Client: The target is the DNA-directed RNA polymerase specialized sigma subunit, sigma24 family, from Desulfallaceae: MPEKSSLVNDLDQLIIQVYTAGFYLTGHREKAEQLSALVFDKFSLPGFKTNKNLVWLLFCHVFRQYCEEQEEIGMNTTCSESHFLSGVELIQRALLELPPRERVAVILKYKVGLDCGEIAGCMDCSTNHVLGLLAAGKDKLRSKLSL

The starting minibinder is: MSEEERVRASMARVAARVVETVREGELELGRARDFPFRTGGKRYIIRVVPRRDDDGNLTVDVEIIRNGRVLDAFRASEIRLYILLRIRLYHVIL

The predicted pose of the binder on its target:
Amino acid sequence: MPEKSSLVNDLDQLIIQVYTAGFYLTGHREKAEQLSALVFDKFSLPGFKTNKNLVWLLFCHVFRQYCEEQEEIGMNTTCSESHFLSGVELIQRALLELPPRERVAVILKYKVGLDCGEIAGCMDCSTNHVLGLLAAGKDKLRSKLSL
Amino acid sequence: MSEEERVRASMARVAARVVETVREGELELGRARDFPFRTGGKRYIIRVVPRRDDDGNLTVDVEIIRNGRVLDAFRASEIRLYILLRIRLYHVIL
Repeated sequence: MPEKSSLVNDLDQLIIQVYTAGFYLTGHREKAEQLSALVFDKFSLPGFKTNKNLVWLLFCHVFRQYCEEQEEIGMNTTCSESHFLSGVELIQRALLELPPRERVAVILKYKVGLDCGEIAGCMDCSTNHVLGLLAAGKDKLRSKLSL
Repeated sequence: MSEEERVRASMARVAARVVETVREGELELGRARDFPFRTGGKRYIIRVVPRRDDDGNLTVDVEIIRNGRVLDAFRASEIRLYILLRIRLYHVIL
């Protein structure tokens, strides 16, 4: 098995997954880029061999710090109500309205594809707690997206 | 291998080549260097201009170009160049 080819494929997928998670968590391209950079700053890419579990642990840590920073600034959430939002915009708004821990769990599960054990590990909680976060998050999304 | 996977592999290769060239110090500060590549049946150019910021750190101005048009432009530190280039290529091409 060629190690260099495998490392490039794994790294490439991981970079895009981290960015995508950051985008769904924040709703902002620039903030997702910042979160991604903070996660990967500790690696000399592209030549460094990454540990997937460490990356997601770092991601959860970086996002927690982002949330604390937003709270300190007095996060200014401008919700522009529009009766003509696209389906994509409605989903993104619904995700942003989830409590941060539910939002992280849902995105790691359904956008990244981590299993509950992996999510529990990176969020430093039990798998039962993750199941609760997922159930609560999904229920809120279902309610917000019903017409 | 899916078509998307082939495109992503091509983007990874050119991004790695750009970063390697910048790190080797072969580029003249303030002078553009073009990295042409082809993926998905289309031809692109990554244009880089290495610079020094106010603190003396190496930064790179980057343009992603197709048919003479700048599709995206950004600035990156040397350390973050690979990550930001990969993200921006993903947005421009996929």

Consultant: All structures and outcomes here are predictions rather than measurements, and real binding may differ.

Client: The first mutant changes binder Tyr82 to Val and Arg86 to Lys. Tyr82 rests against target Leu45 and Pro46, while Arg86 forms a salt bridge with target Asp12. What happens?

Consultant: It is far inferior by the score, so the starting design remains the incumbent, the best so far. No reliable binding arrangement is predicted. Valine may be too short to reach the target loop, and lysine may pair less well with the aspartate, but their effects cannot be separated.

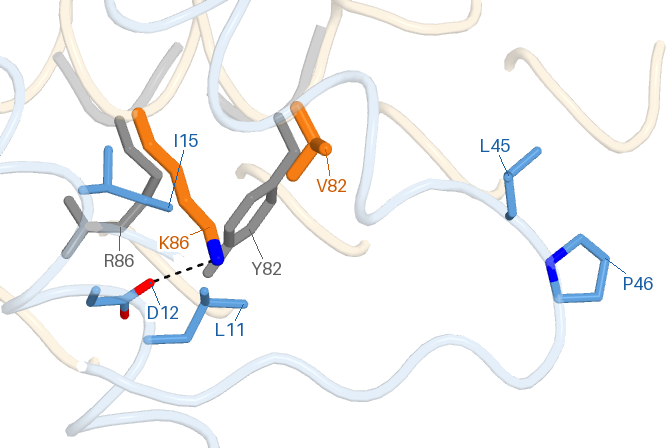
Binder Arg86 to Lys and Tyr82 to Val near target Asp12, Leu45 and Pro46, with old side chains gray, new ones orange and target residues blue. In every panel, a dashed line is a polar contact in that particular model; a bond that most other predictions lack is treated as absent in the text.

Client: What about Val19 to Ile with Arg88 to Gln? Val19 grazes target Leu45 and Pro46, and Arg88 makes a salt bridge with target Glu33.

Consultant: By the score, this mutant is far inferior, and its placement is uncertain. Neutral glutamine cannot keep the charge pair, a plausible cause, though the bulkier isoleucine could contribute.

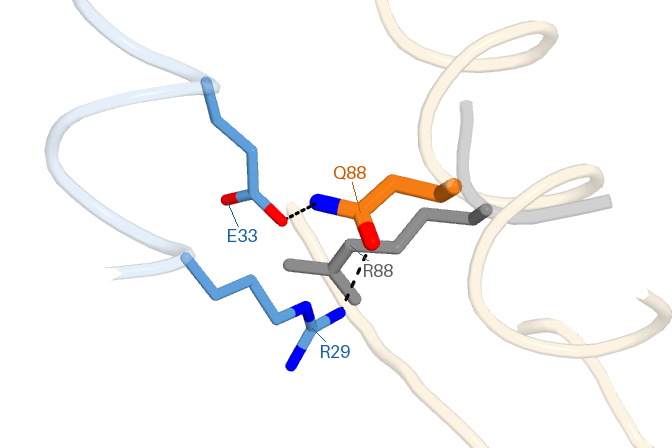
Binder Arg88 to Gln beside target Arg29 and Glu33.

Client: Take Arg80 to Tyr and His91 to Trp. Arg80 touches target Ala37 and pairs with Asp41. His91 contacts target Tyr19 and Arg29, hydrogen bonding to the tyrosine.

Consultant: The result is about level by the score, and the incumbent stays. The binder sits differently, however, with Tyr80 against target Ile16 and Tyr19, and Trp91 against target Lys4, Val8 and Leu45. The tie therefore says little about how these rings suit the original sites.

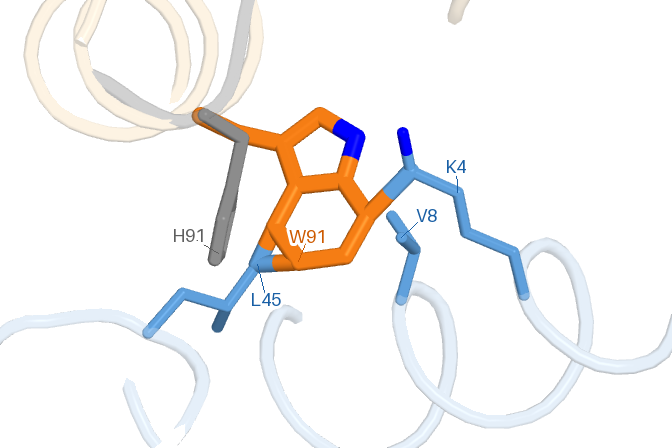
Binder His91 to Trp near target Lys4, Val8 and Leu45, with the old binder overlaid on the new pose.

Client: How do Ala12 to Leu, Tyr82 to Phe and Arg88 to Ile fare? Ala12 has no stable target contact, Tyr82 meets target Leu45 and Pro46, and Arg88 pairs with target Glu33.

Consultant: Together they are far inferior by the score, with no dependable docking. Losing the tyrosine hydroxyl, losing the positive charge or adding bulk in the binder's first helix could each be responsible.

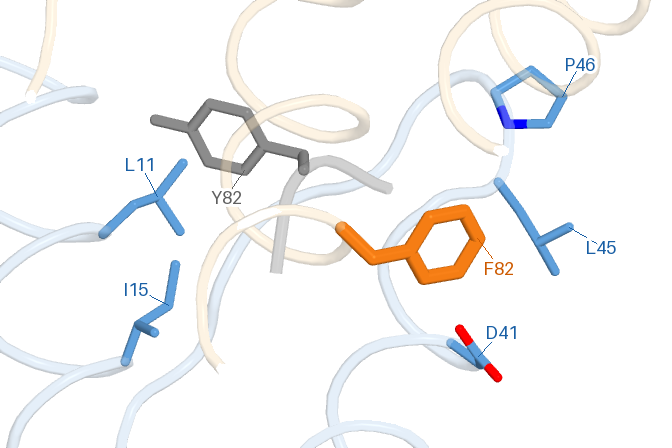
Binder Tyr82 to Phe among target Leu11, Ile15, Leu45 and Pro46.

Client: Next come Val19 to Ala, Ile87 to Leu and His91 to Tyr. Val19 brushes the target loop, while Ile87 and His91 both lie against target Tyr19, the histidine with a hydrogen bond.

Consultant: The score marks this mutant as far inferior. Its position is unresolved, so I can only suggest that reshaping two neighbors of target Tyr19 spoils the fit there.

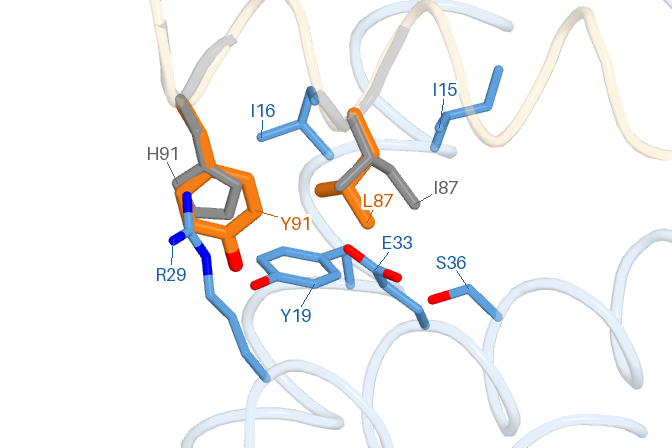
Binder His91 to Tyr and Ile87 to Leu, overlaid on the earlier pose, near target Tyr19, Arg29 and Glu33.

Client: And Arg80 to Leu, Tyr82 to Phe and Leu84 to Met? On the target, Arg80 contacts Ala37 and Asp41, Tyr82 contacts Leu45 and Pro46, and Leu84 contacts Glu33.

Consultant: That combination is far inferior by the score and yields no trustworthy complex. Leucine cannot form the salt bridge to target Asp41, which may matter. Phe82 appears in two poor mutants now, but never alone.

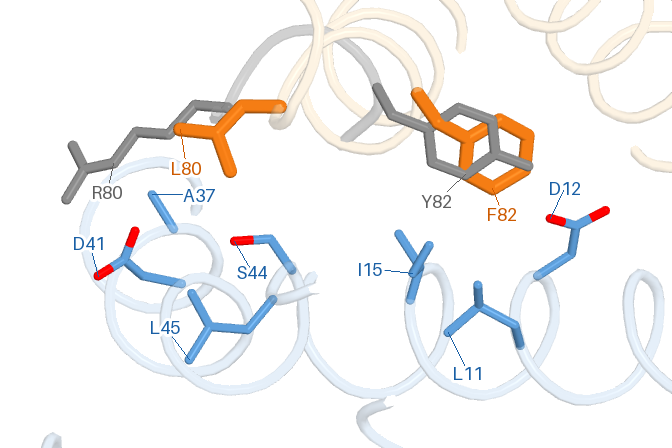
Binder Arg80 to Leu and Tyr82 to Phe near target Asp12, Ala37, Asp41 and Leu45.

Client: Consider Val7 to Thr, Ile46 to Val and His91 to Asn. Only His91 steadily touches the target, at Tyr19 and Arg29.

Consultant: This mutant is far superior by the score and becomes the incumbent. Asn91 keeps the packing and hydrogen bond with target Tyr19 but no longer leans on Arg29, and binder Arg8 stops packing against target Asp12. A small, neutral amide may fit better beside the tyrosine. The other two replacements remain off the interface, though they could help through the binder's fold.

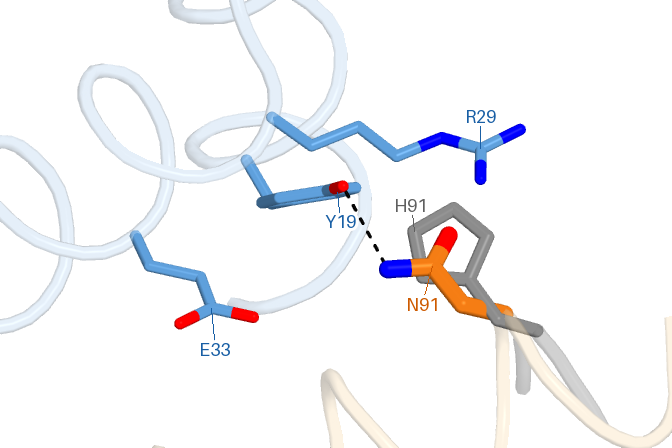
Binder His91 to Asn beside target Tyr19, Arg29 and Glu33.

Client: From there, what of Thr7 to Ile, Arg80 to Glu and Ile83 to Val? Thr7 has no regular partner, Arg80 pairs with target Asp41, and Ile83 nestles against target Ile15, Phe40 and Leu45.

Consultant: It comes out far inferior by the score, without a credible placement. Glutamate would face the negative Asp41 of the target, so repulsion is a reasonable suspect, although no replacement is isolated.

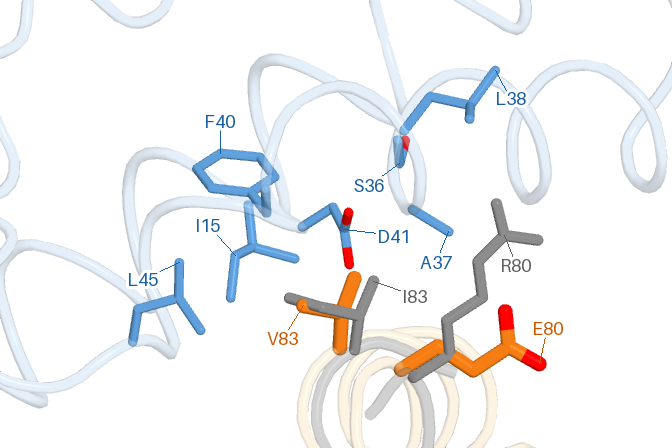
Binder Ile83 to Val and Arg80 to Glu near target Ile15, Phe40, Asp41 and Leu45.

Client: What follows from Arg8 to Ser and Arg88 to Thr? In this incumbent Arg8 lacks a steady contact, and Arg88 pairs with target Glu33.

Consultant: The mutant is inferior by the score. Ser8 finds no partner and Thr88 only skims target Arg29. Binder Ile87 gains contact with target Ile15, but that apparently does not make up for the lost salt bridge.

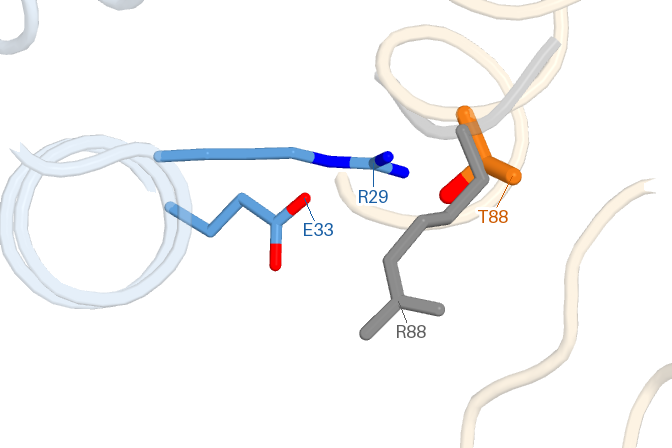
Binder Arg88 to Thr beside target Arg29 and Glu33.

Client: Suppose the replacements are Ala12 to Arg, Arg86 to Glu and Asn91 to Glu. Ala12 just reaches target Asp12, Arg86 pairs with that aspartate, and Asn91 hydrogen bonds to target Tyr19.

Consultant: By the score that is far inferior, and no clear binding mode emerges. Reversing the charge at binder position 86 probably turns attraction into repulsion, and the other two may add to the cost.

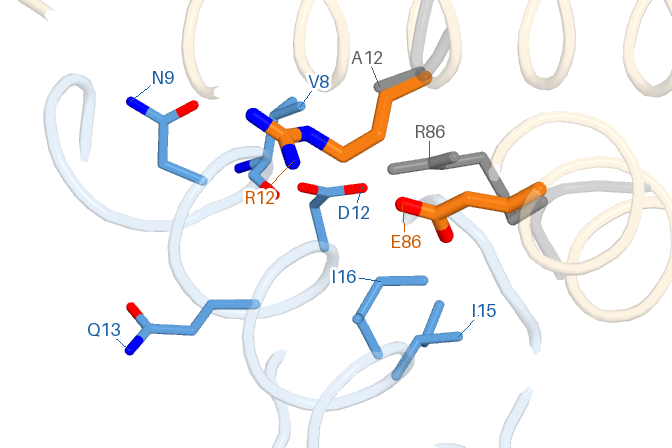
Binder Ala12 to Arg and Arg86 to Glu, overlaid on the earlier pose, near target Val8, Asp12 and Ile16.

Client: How about Glu3 to Arg, Ala16 to Ser and Ile83 to Val? Glu3 has no lasting contact, Ala16 grazes target Pro46, and Ile83 meets target Ile15, Phe40 and Leu45.

Consultant: Superior by the score, this becomes the incumbent. Arg3 and Ser16 behave much like their predecessors. Val83 keeps target Ile15 and Phe40 but lets go of Leu45, while binder Ile87 gains target Ile15. The smaller valine may let the helix settle, though the contacts do not clearly explain the gain. It also suggests that valine was not the main problem in the earlier mutant with Glu80.

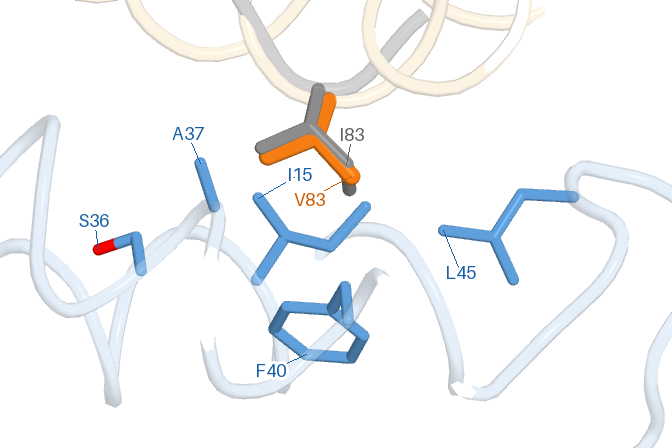
Binder Ile83 to Val among target Ile15, Phe40 and Leu45.

Client: Then Arg23 to Tyr with Arg86 to His? Arg23 hydrogen bonds to the backbone of target Leu45, and Arg86 has its salt bridge to target Asp12.

Consultant: The pair is inferior by the score. The binder shifts, Tyr23 has no steady contact, and His86 touches target Asp12 without a salt bridge. Binder Arg8, which pairs with that aspartate in the incumbent, loses its bridge too. Binder Tyr82 leaves the target loop and hydrogen bonds to the aspartate. The two replaced arginines may help hold the binder's orientation.

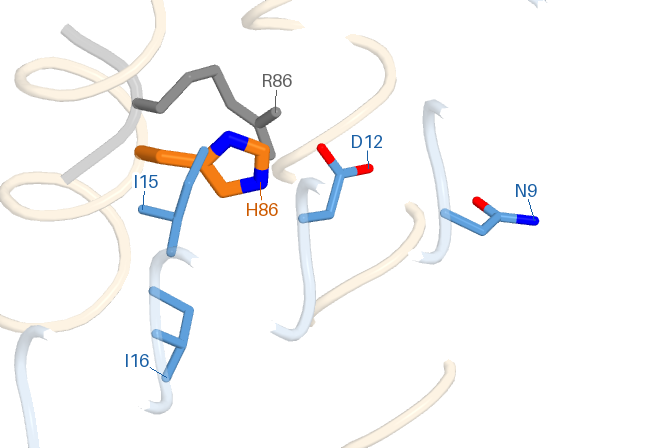
Binder Arg86 to His near target Asn9, Asp12 and Ile16.

Client: Another mutant has Arg8 to His, Ile79 to Thr and Val83 to Ile. Arg8 pairs with target Asp12, Ile79 lightly touches target Asp41, and Val83 sits on target Ile15 and Phe40.

Consultant: The score rates it inferior. His8 merely brushes target Ile16, Thr79 has no stable partner, and Ile83 keeps the same neighbors. Binder Arg23 loses its backbone bond, and Tyr82 trades target Pro46 for a hydrogen bond to target Asp12. The lost polar contacts or the extra bulk at position 83 could account for it.

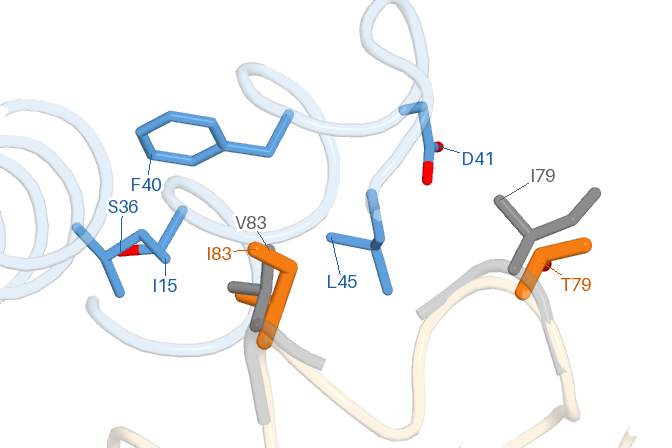
Binder Val83 to Ile and Ile79 to Thr near target Ile15, Phe40 and Asp41.

Client: What about Arg8 to Glu and Ile79 to Lys? Again, Arg8 pairs with target Asp12 and Ile79 only skims target Asp41.

Consultant: This one is superior by the score and takes over as incumbent. Glu8 lies against target Val8, while Lys79 packs against target Asp41 and hydrogen bonds to its backbone. Binder Tyr82 gains a hydrogen bond to target Asp12, though inferior mutants have that too. Lysine's reach and charge plausibly suit this acidic spot, and the Arg8 salt bridge seems dispensable here, but neither replacement can take sole credit.

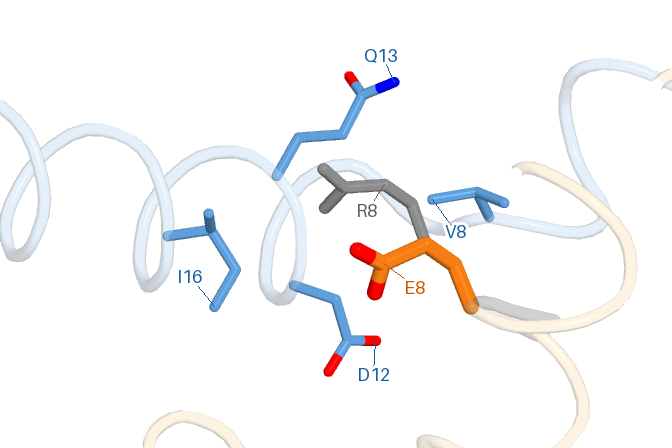
Binder Arg8 to Glu near target Val8, Asp12 and Ile16.

Client: And Val46 to Ile, Arg69 to Lys and Arg80 to Ser? The first two are strand residues with no steady target contact. Arg80 touches target Ala37 and pairs with Asp41.

Consultant: It is inferior to the incumbent by the score. The strand positions stay off the interface, and Ser80 hardly reaches target Ala37. Although binder Leu84 gains contact with target Glu33, the missing salt bridge is the likeliest explanation.

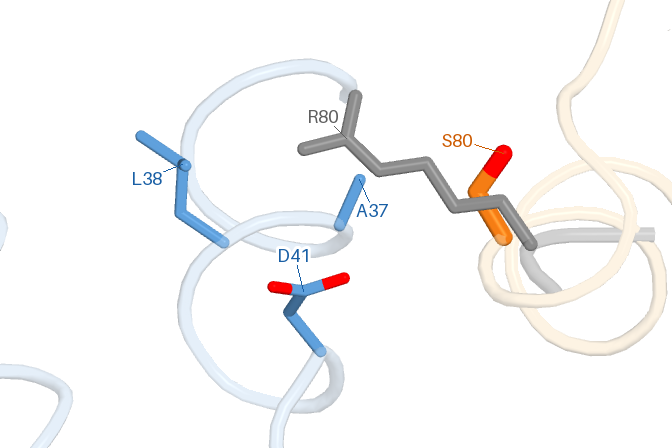
Binder Arg80 to Ser beside target Ala37, Leu38 and Asp41.

Client: Which design is best overall?

Consultant: The one carrying Glu3 to Arg, Val7 to Thr, Arg8 to Glu, Ala16 to Ser, Ile46 to Val, Ile79 to Lys, Ile83 to Val and His91 to Asn. It is far superior to the start by the score, with a confidently predicted interface. Its sequence is: MSREERTEASMARVASRVVETVREGELELGRARDFPFRTGGKRYIVRVVPRRDDDGNLTVDVEIIRNGRVLDAFRASEKRLYVLLRIRLYNVIL

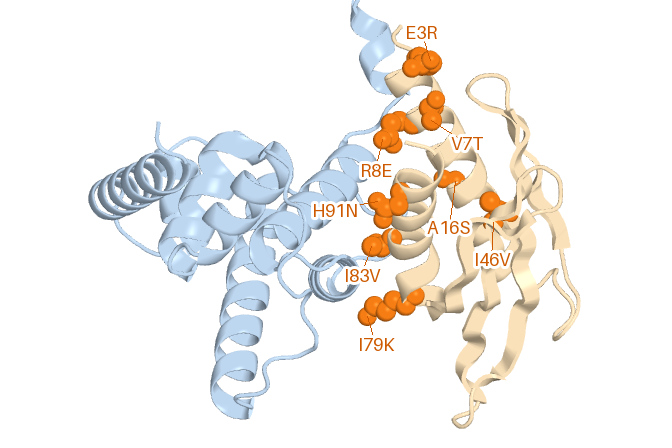
The final complex, with the target pale blue, the binder pale orange and side chains that differ from the start as orange spheres.

Client: So what does this target want from a binder?

Consultant: The predictions favor an interface carried by the binder's second helix, with positive charges around a hydrophobic center. Binder Arg80, Arg86 and Arg88 pair with target Asp41, Asp12 and Glu33, respectively. Among them, compact Val83 fits against target Ile15 and Phe40, Ile87 covers target Ile15 and Tyr19, and Tyr90 meets target Ile16. Binder Tyr82 offers its ring to target Leu11, Ile15, Leu45 and Pro46, and a hydrogen bond to target Asp12.

At the edges, they favor a small amide, Asn91, hydrogen bonding to target Tyr19 and, in the final design, Arg29. The long donors Lys79 and Arg23 reach the target backbone at Asp41 and Leu45.

They argue against replacing Tyr82 or those three helix arginines, particularly with acids facing the target's aspartates. Every mutant combines replacements, so these preferences remain inferences about predicted binding.